Client: The target is a type II toxin-antitoxin system RelE/ParE family toxin from Maricaulis: MKRVRWSSRAGRDMTEAHDFIAQDDADAALRMILTVESATEYLLTYPSMGRQGRLKNTRELVIPHLPYLIVYRSASSEVEILRLLHTSRDRSK

The starting nanobody, numbered sequentially, is: QVQLVESGGGLVRPGGSLRLSCAASGSIFRIRLMGWYRQAPGKQRELVARIFSFGFILYADSVKGRFTISRDNAKNAVYLQMNSLKPEDTAVYYCNAITVVGGITSYWGQGTQVTVSS

Folding the sequences together gives this model.
């Protein structure tokens, strides 16, 4: 059975995004995490729904209604979440 | 339709430890996260720690390295191990659970007092 797995880097990305939002709106920070988690569940059924990523063997899924995307890769046994990035133009570094 | 029962609060000297417990019952399969908040007199309730059903954990900066949240799926319980306690940790600690069925619904326990004092 396929599973979603979060890399250590993606976990840090999630914490940083949460803390940034929570400074002004704790409920919005919670909604962001839950929305991102829900989006990753769709990748178990539709692993190719994200666009081709900038790095080899990666894909990018823009999170609906949020200024975030996830970078992920899909394999036979798992979908691995590599990054959670703000959709600003400096996400490639 | 989620009930939360906290335990483990008490009076402890600075540097001491306490372990809080929260048992969940009811519609527990719908819980997306559980956690602990605290409220000191005259202050707003603040997040201490959260553990999501998918395993992600968040801590407030003020407790990182001193507090550890964990979950026991067999008991449908969440725990907060509090080490190196300081007087500023004095507060009522509340267990929280969140379900998402169409929308976000919060459930709260009644709270347990933690007092850190000489």
């Amino acid at each position: 059975m396929k599973r979603v797995r979060w890399s250590s880097r993606a976990g840090r990305d999630m914490t940083e995004a949460h803390d940034f939002i929570a400074q002004d709106d704790a409920d919005a920070a919670l909604r962001m995490i839950l929305t991102v988690e829900s989006a990753t569940e769709y990748l178990l059924t539709y692993p190719s729904m994200g666009r081709q990523g900038r790095l080899k063997n990666t894909r990018e899924l823009v999170i609906p209604h949020l200024p975030y995307l996830i970078v992920y890769r899909s394999a036979s046994s798992e979908v691995e979440i590599l990054r959670l990035l703000h959709t600003s133009r400096d996400r490639s570094k | 339709q989620v009930q939360l029962v906290e335990s483990g609060g008490g009076l402890v000297r600075p540097g001491g430890s306490l372990r809080l417990s929260c048992a969940a019952s009811g519609s527990i399969f719908r819980i997306r996260l559980m956690g602990w908040y605290r409220q000191a007199p005259g202050k707003q309730r603040e997040l201490v720690a959260r553990i999501f059903s998918f395993g992600f954990i968040l801590y407030a900066d003020s407790v990182k390295g001193r507090f550890t949240i964990s979950r026991d799926n067999a008991k449908n319980a969440v725990y907060l191990q509090m080490n190196s306690l300081k007087p500023e940790d004095t507060a009522v600690y509340y267990c929280n659970a969140i379900t998402v069925v169409g929308g976000i619904t919060s459930y709260w326990g009644q709270g347990t007092q933690v007092t850190v004092s000489s």

Consultant: All structures and binding outcomes here are computed predictions, with nothing measured experimentally.

Client: The first variant is F54Q+F56L, in CDR2. F54 rests against target W6, I33 and E37, and F56 against target G11, M14, T15 and I33. What happens?

Consultant: It is predicted to bind better and becomes the parent. Q54 touches target V4 and hydrogen-bonds to W6, T40, E41 and the E37 backbone, while L56 meets target W6 and M14. Glutamine's amide probably suits this partly polar site, though either mutation could contribute.

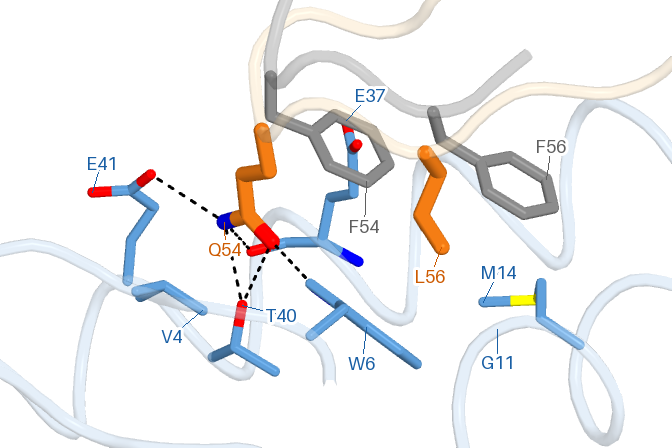
F54Q+F56L near target W6, M14, T40 and E41, with old side chains gray, new ones orange and target residues blue. Throughout, dashed lines are the polar contacts of just the one model drawn; the discussion ignores those that don't recur across predictions.

Client: What about S53F, where the serine only grazes target E37?

Consultant: This is expected to help, and it is carried forward. The F53 backbone hydrogen-bonds to target E37, and binder R30 gains a salt bridge to target E41. The ring may act indirectly, by positioning the loop.

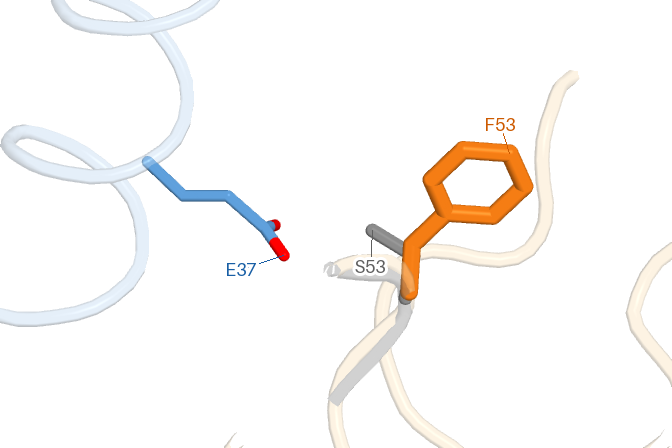
S53F beside target E37.

Client: And Q54F? The glutamine hydrogen-bonds to target W6, E37, T40 and E41.

Consultant: Predicted binding is far worse, so Q54 stays. Phenylalanine lies against target W6 and E37, but that packing apparently cannot repay the lost hydrogen bonds here.

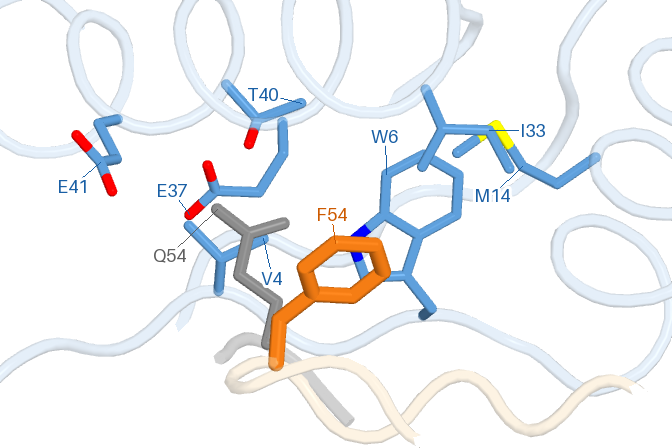
Q54F among target W6, E37, T40 and E41.

Client: How does Q54I fare in place of those same bonds?

Consultant: It is expected to be a far weaker binder. No reliable binding geometry emerges, so blaming the missing amide is only an inference.

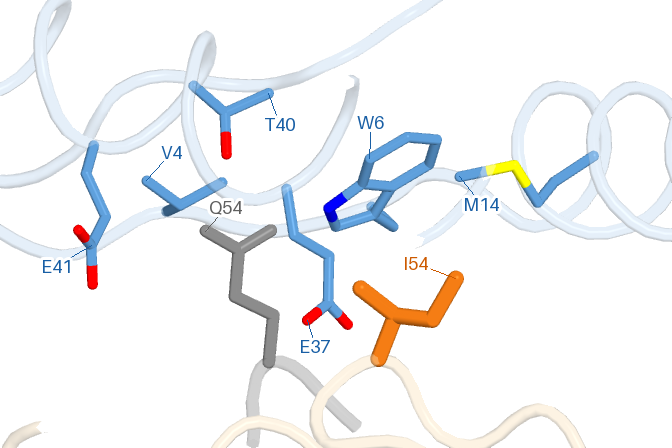
Q54I near target V4, W6, E37 and T40.

Client: Consider F53T+L58S. The F53 backbone bonds to target E37, and L58, also in CDR2, leans on target T15 and H18.

Consultant: The pair is expected to hurt greatly and is dropped. Its placement is uncertain. Serine may be too small to cover leucine's patch, but the two effects cannot be separated.

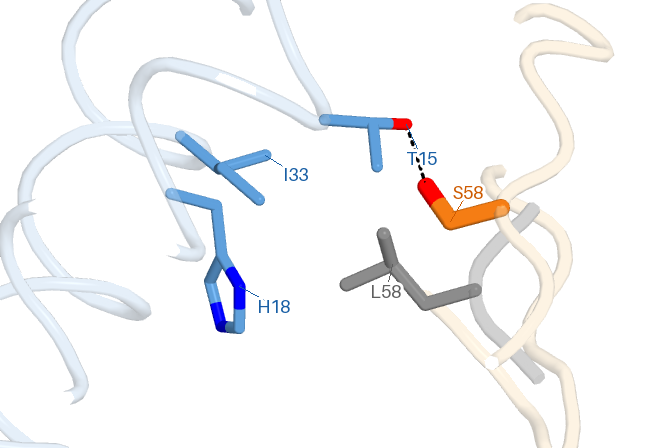
L58S with target T15, H18 and I33.

Client: What of R32Q+L56P? In CDR1, R32 forms a salt bridge with target E37 and contacts L34 and S38. L56 touches target W6 and M14.

Consultant: This variant is predicted to bind far worse, with no dependable arrangement on the target. Lost charge could be responsible, as could proline's constraint on the backbone.

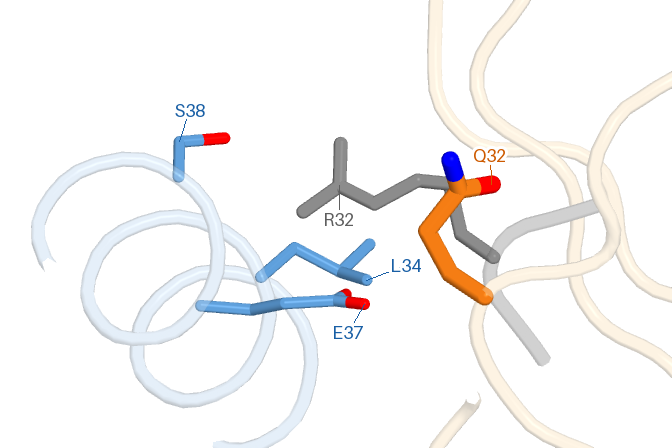
R32Q near target L34, E37 and S38.

Client: Next is L33A+G102R. L33 in CDR1 brushes target L30, while G102 in CDR3 has no consistent contact.

Consultant: It is expected to be a stronger binder and becomes the parent. Neither new residue steadily touches the target, so their contacts don't explain the gain. Elsewhere, binder R32 leaves target L34 and replaces binder R30 as the partner of target E41, while binder R50 and F52 pick up target L30 and E37, respectively.

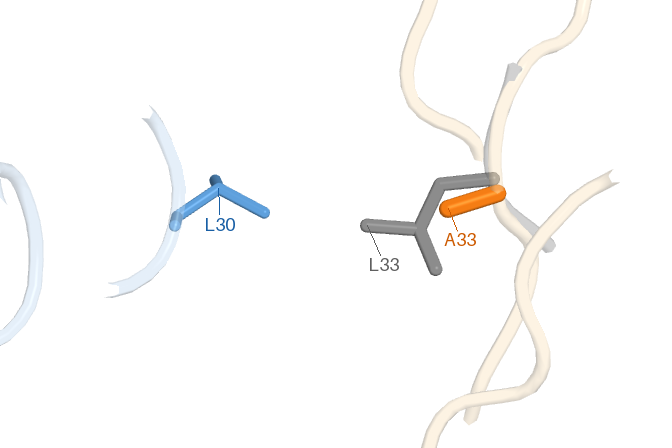
L33A beside target L30.

Client: And Q54H+I104W? Q54 holds its hydrogen-bond network, and I104 in CDR3 sits against target R31 and L34.

Consultant: Much weaker binding is predicted, and the parent stands. H54 touches target V4 and W6 but hydrogen-bonds only to E41, and W104 merely skims target R31 and L34. Both sites may fit less well.

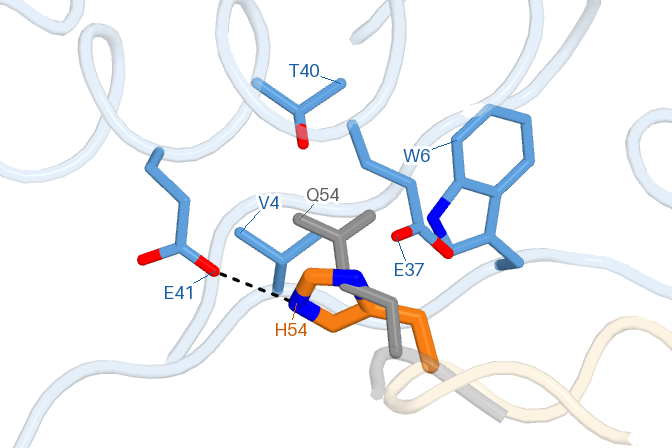
Q54H among target V4, W6 and E41.

Client: R32 now pairs with both target E37 and E41. What does R32Y do?

Consultant: It is expected to hurt badly. Tyrosine settles against target L34, and both salt bridges disappear. This single mutation suggests that the acidic pair wants a positive partner.

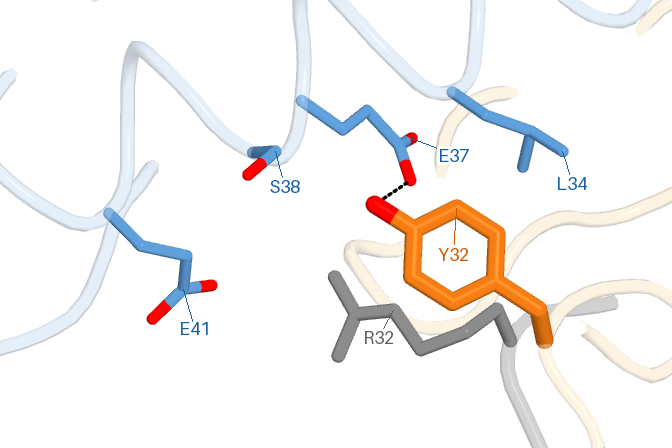
R32Y near target L34, E37 and E41.

Client: How about F53D+I57V? F53 now just brushes target E37 and E41, as I57 does target T15.

Consultant: This variant is predicted to bind worse. V57 remains peripheral, while D53 puts negative charge near target E41. Repulsion may explain why binder Q54 loses its bond to that glutamate, though the aspartate's effect isn't isolated.

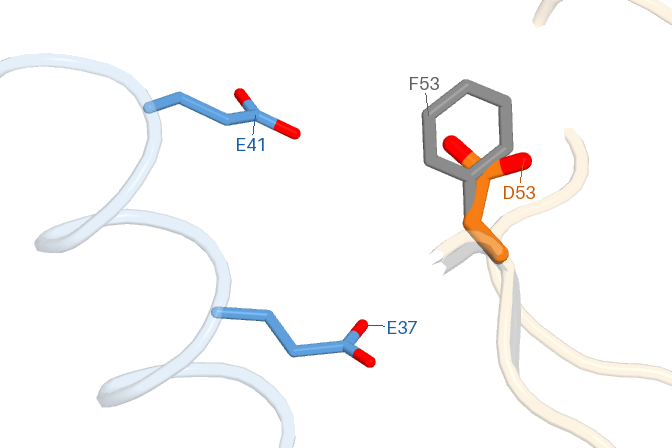
F53D beside target E37 and E41.

Client: And F53W, at that same lightly contacting position?

Consultant: A weaker binder is expected. Tryptophan makes equally little contact, and target E37 loses its salt bridge to binder R32 and its bond to the binder's Q54 backbone. The larger ring may shift the loop.

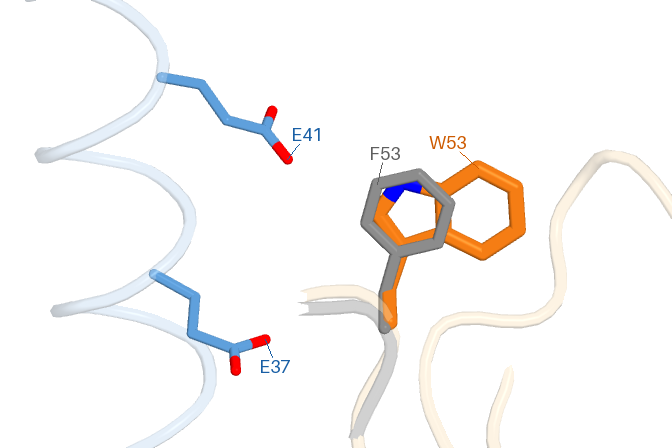
F53W beside target E37 and E41.

Client: L56A shortens the side chain lying against target W6 and M14. What follows?

Consultant: Binding is predicted to be far worse. A56 touches target W6 and E37 but misses M14. New backbone bonds to target E37 appear, yet binder Q54 loses its bond to target W6. Hydrophobic bulk here probably keeps the loop seated.

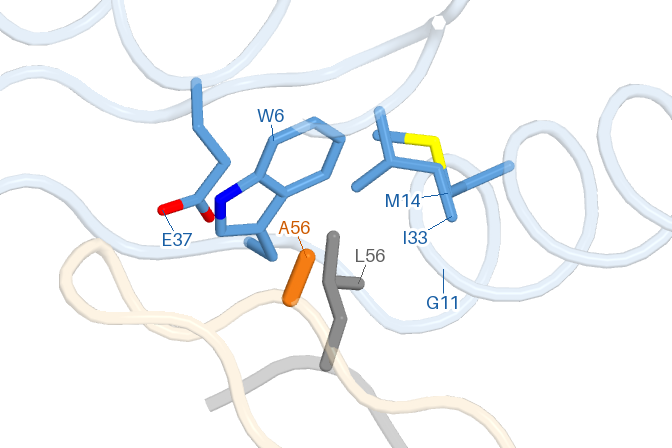
L56A near target W6, M14 and E37.

Client: What about Q54A, trimming the side chain that reaches target W6, T40 and E41?

Consultant: That is expected to hurt severely. Alanine still touches target W6 and E37, but probably offers too little surface to offset the missing hydrogen bonds.

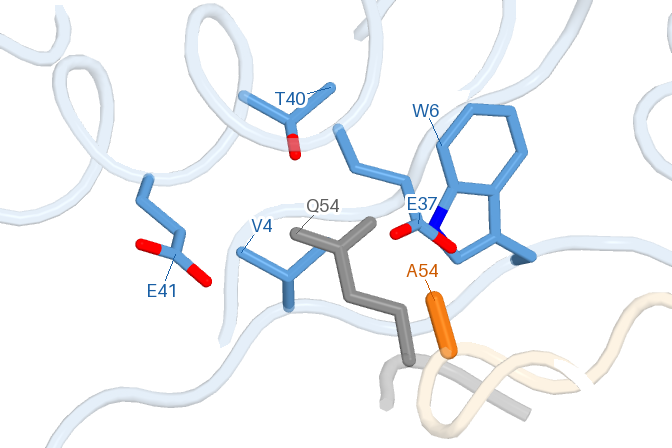
Q54A among target W6, E37, T40 and E41.

Client: And R32Y+R50W? R32 bridges target E37 and E41, and R50 in CDR2 rests on target L30.

Consultant: The prediction is a far weaker binder, with no trustworthy placement. R32Y alone is already costly, so the tryptophan's share is unclear.

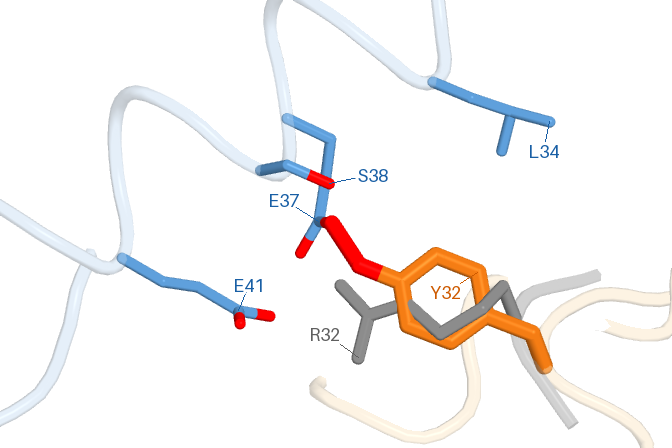
R32Y with target L34, E37, S38 and E41.

Client: Q54L puts a similarly sized side chain where glutamine bonds to target W6, T40 and E41. How does it do?

Consultant: It is predicted to bind far worse. Leucine contacts target V4, E37 and E41 and keeps a backbone bond to E37. Losing the side-chain hydrogen bonds is the likely cost.

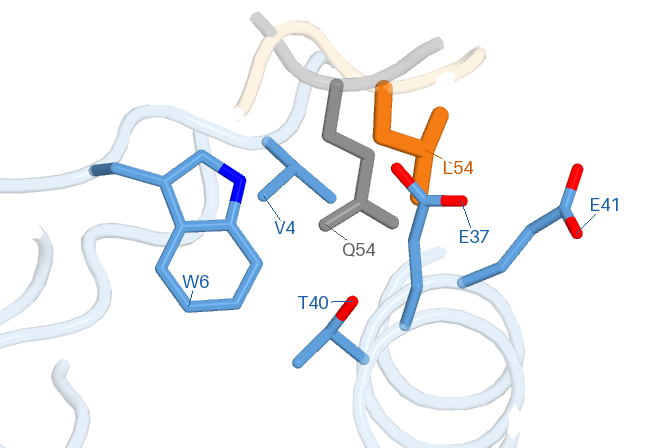
Q54L near target V4, E37 and E41.

Client: What about Q54L+L56F, changing both that glutamine and the leucine on target W6 and M14?

Consultant: Predicted binding is about unchanged, and the parent is kept. F56 covers target W6, G11, M14 and I33, while the L54 backbone bonds to target W6 and E37. Compared with Q54L alone, L56F recovers the loss, plausibly through broader packing.

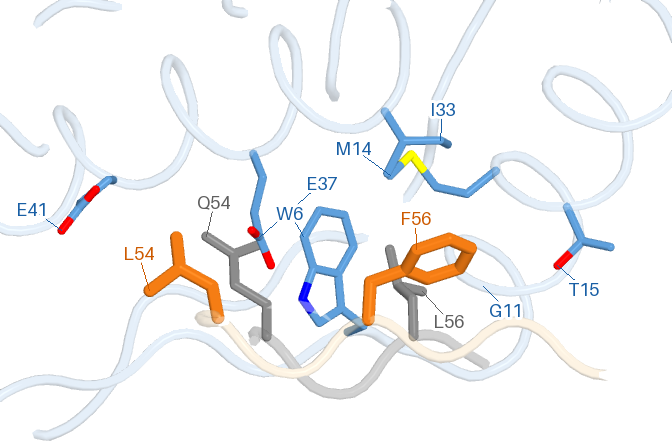
Q54L+L56F among target W6, G11, M14, I33 and E37.

Client: And F53S, removing the ring that skims target E37 and E41?

Consultant: The reversion is expected to hurt. Serine grazes target E37, binder Q54 loses its backbone bond to that residue, and binder R32 loses target E41. This again suggests that F53 organizes its neighbors.

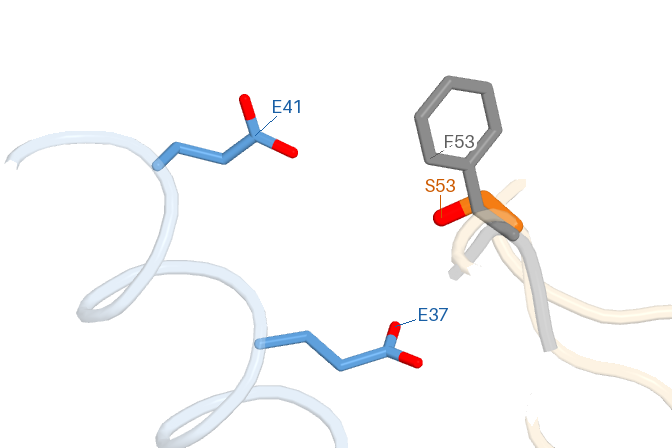
F53S beside target E37 and E41.

Client: How does F53N+Q54F fare? It replaces that same ring and the glutamine bonded to target W6, T40 and E41.

Consultant: It is predicted to bind about as well as the parent, which stays. N53 makes no lasting contact, but F54 reaches target W6, M14, I33 and E37. That wider packing may replace the hydrogen bonds. The earlier Q54F has a different parent, so N53 cannot take sole credit.

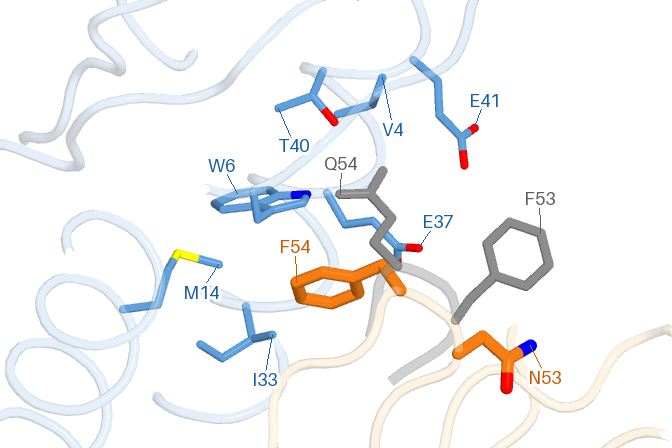
F53N+Q54F near target W6, M14, I33 and E37.

Client: Which design comes out best overall?

Consultant: The one carrying L33A+S53F+F54Q+F56L+G102R, predicted to bind far better than the start, with a confidently modelled interface: QVQLVESGGGLVRPGGSLRLSCAASGSIFRIRAMGWYRQAPGKQRELVARIFFQGLILYADSVKGRFTISRDNAKNAVYLQMNSLKPEDTAVYYCNAITVVRGITSYWGQGTQVTVSS

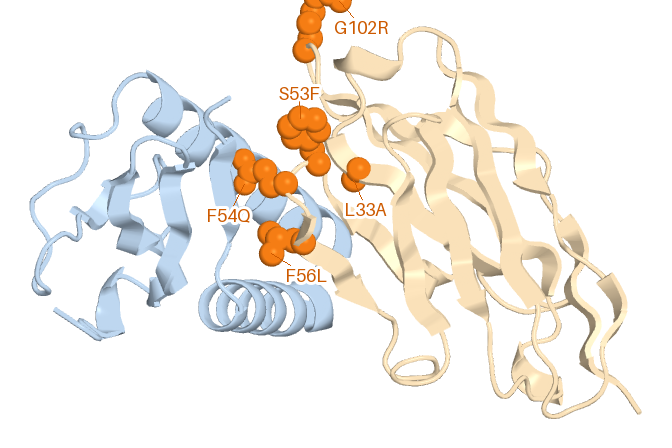
The final complex, with the target pale blue, the binder pale orange and side chains that differ from the start as orange spheres.

Client: So what does this target want from a binder?

Consultant: The predictions favor an interface centered on CDR2, with glutamine at 54 hydrogen-bonding to target W6, E37, T40 and E41, and a sizeable hydrophobic residue at 56 against target W6 and M14. They also favor arginine at binder 32, facing target E37 and E41, and phenylalanine at 53, apparently as support. Around these, binder R50, F52, V100 and I104 cover the helical patch around target L30 and L34, and binder L58 meets target T15 and H18.

They argue against removing the binder's charge at 32, shrinking 56, or placing an acid at 53. Hydrophobic residues at 54 are best avoided as single mutations: they match glutamine only alongside a neighboring change, in variants with broader nonpolar packing.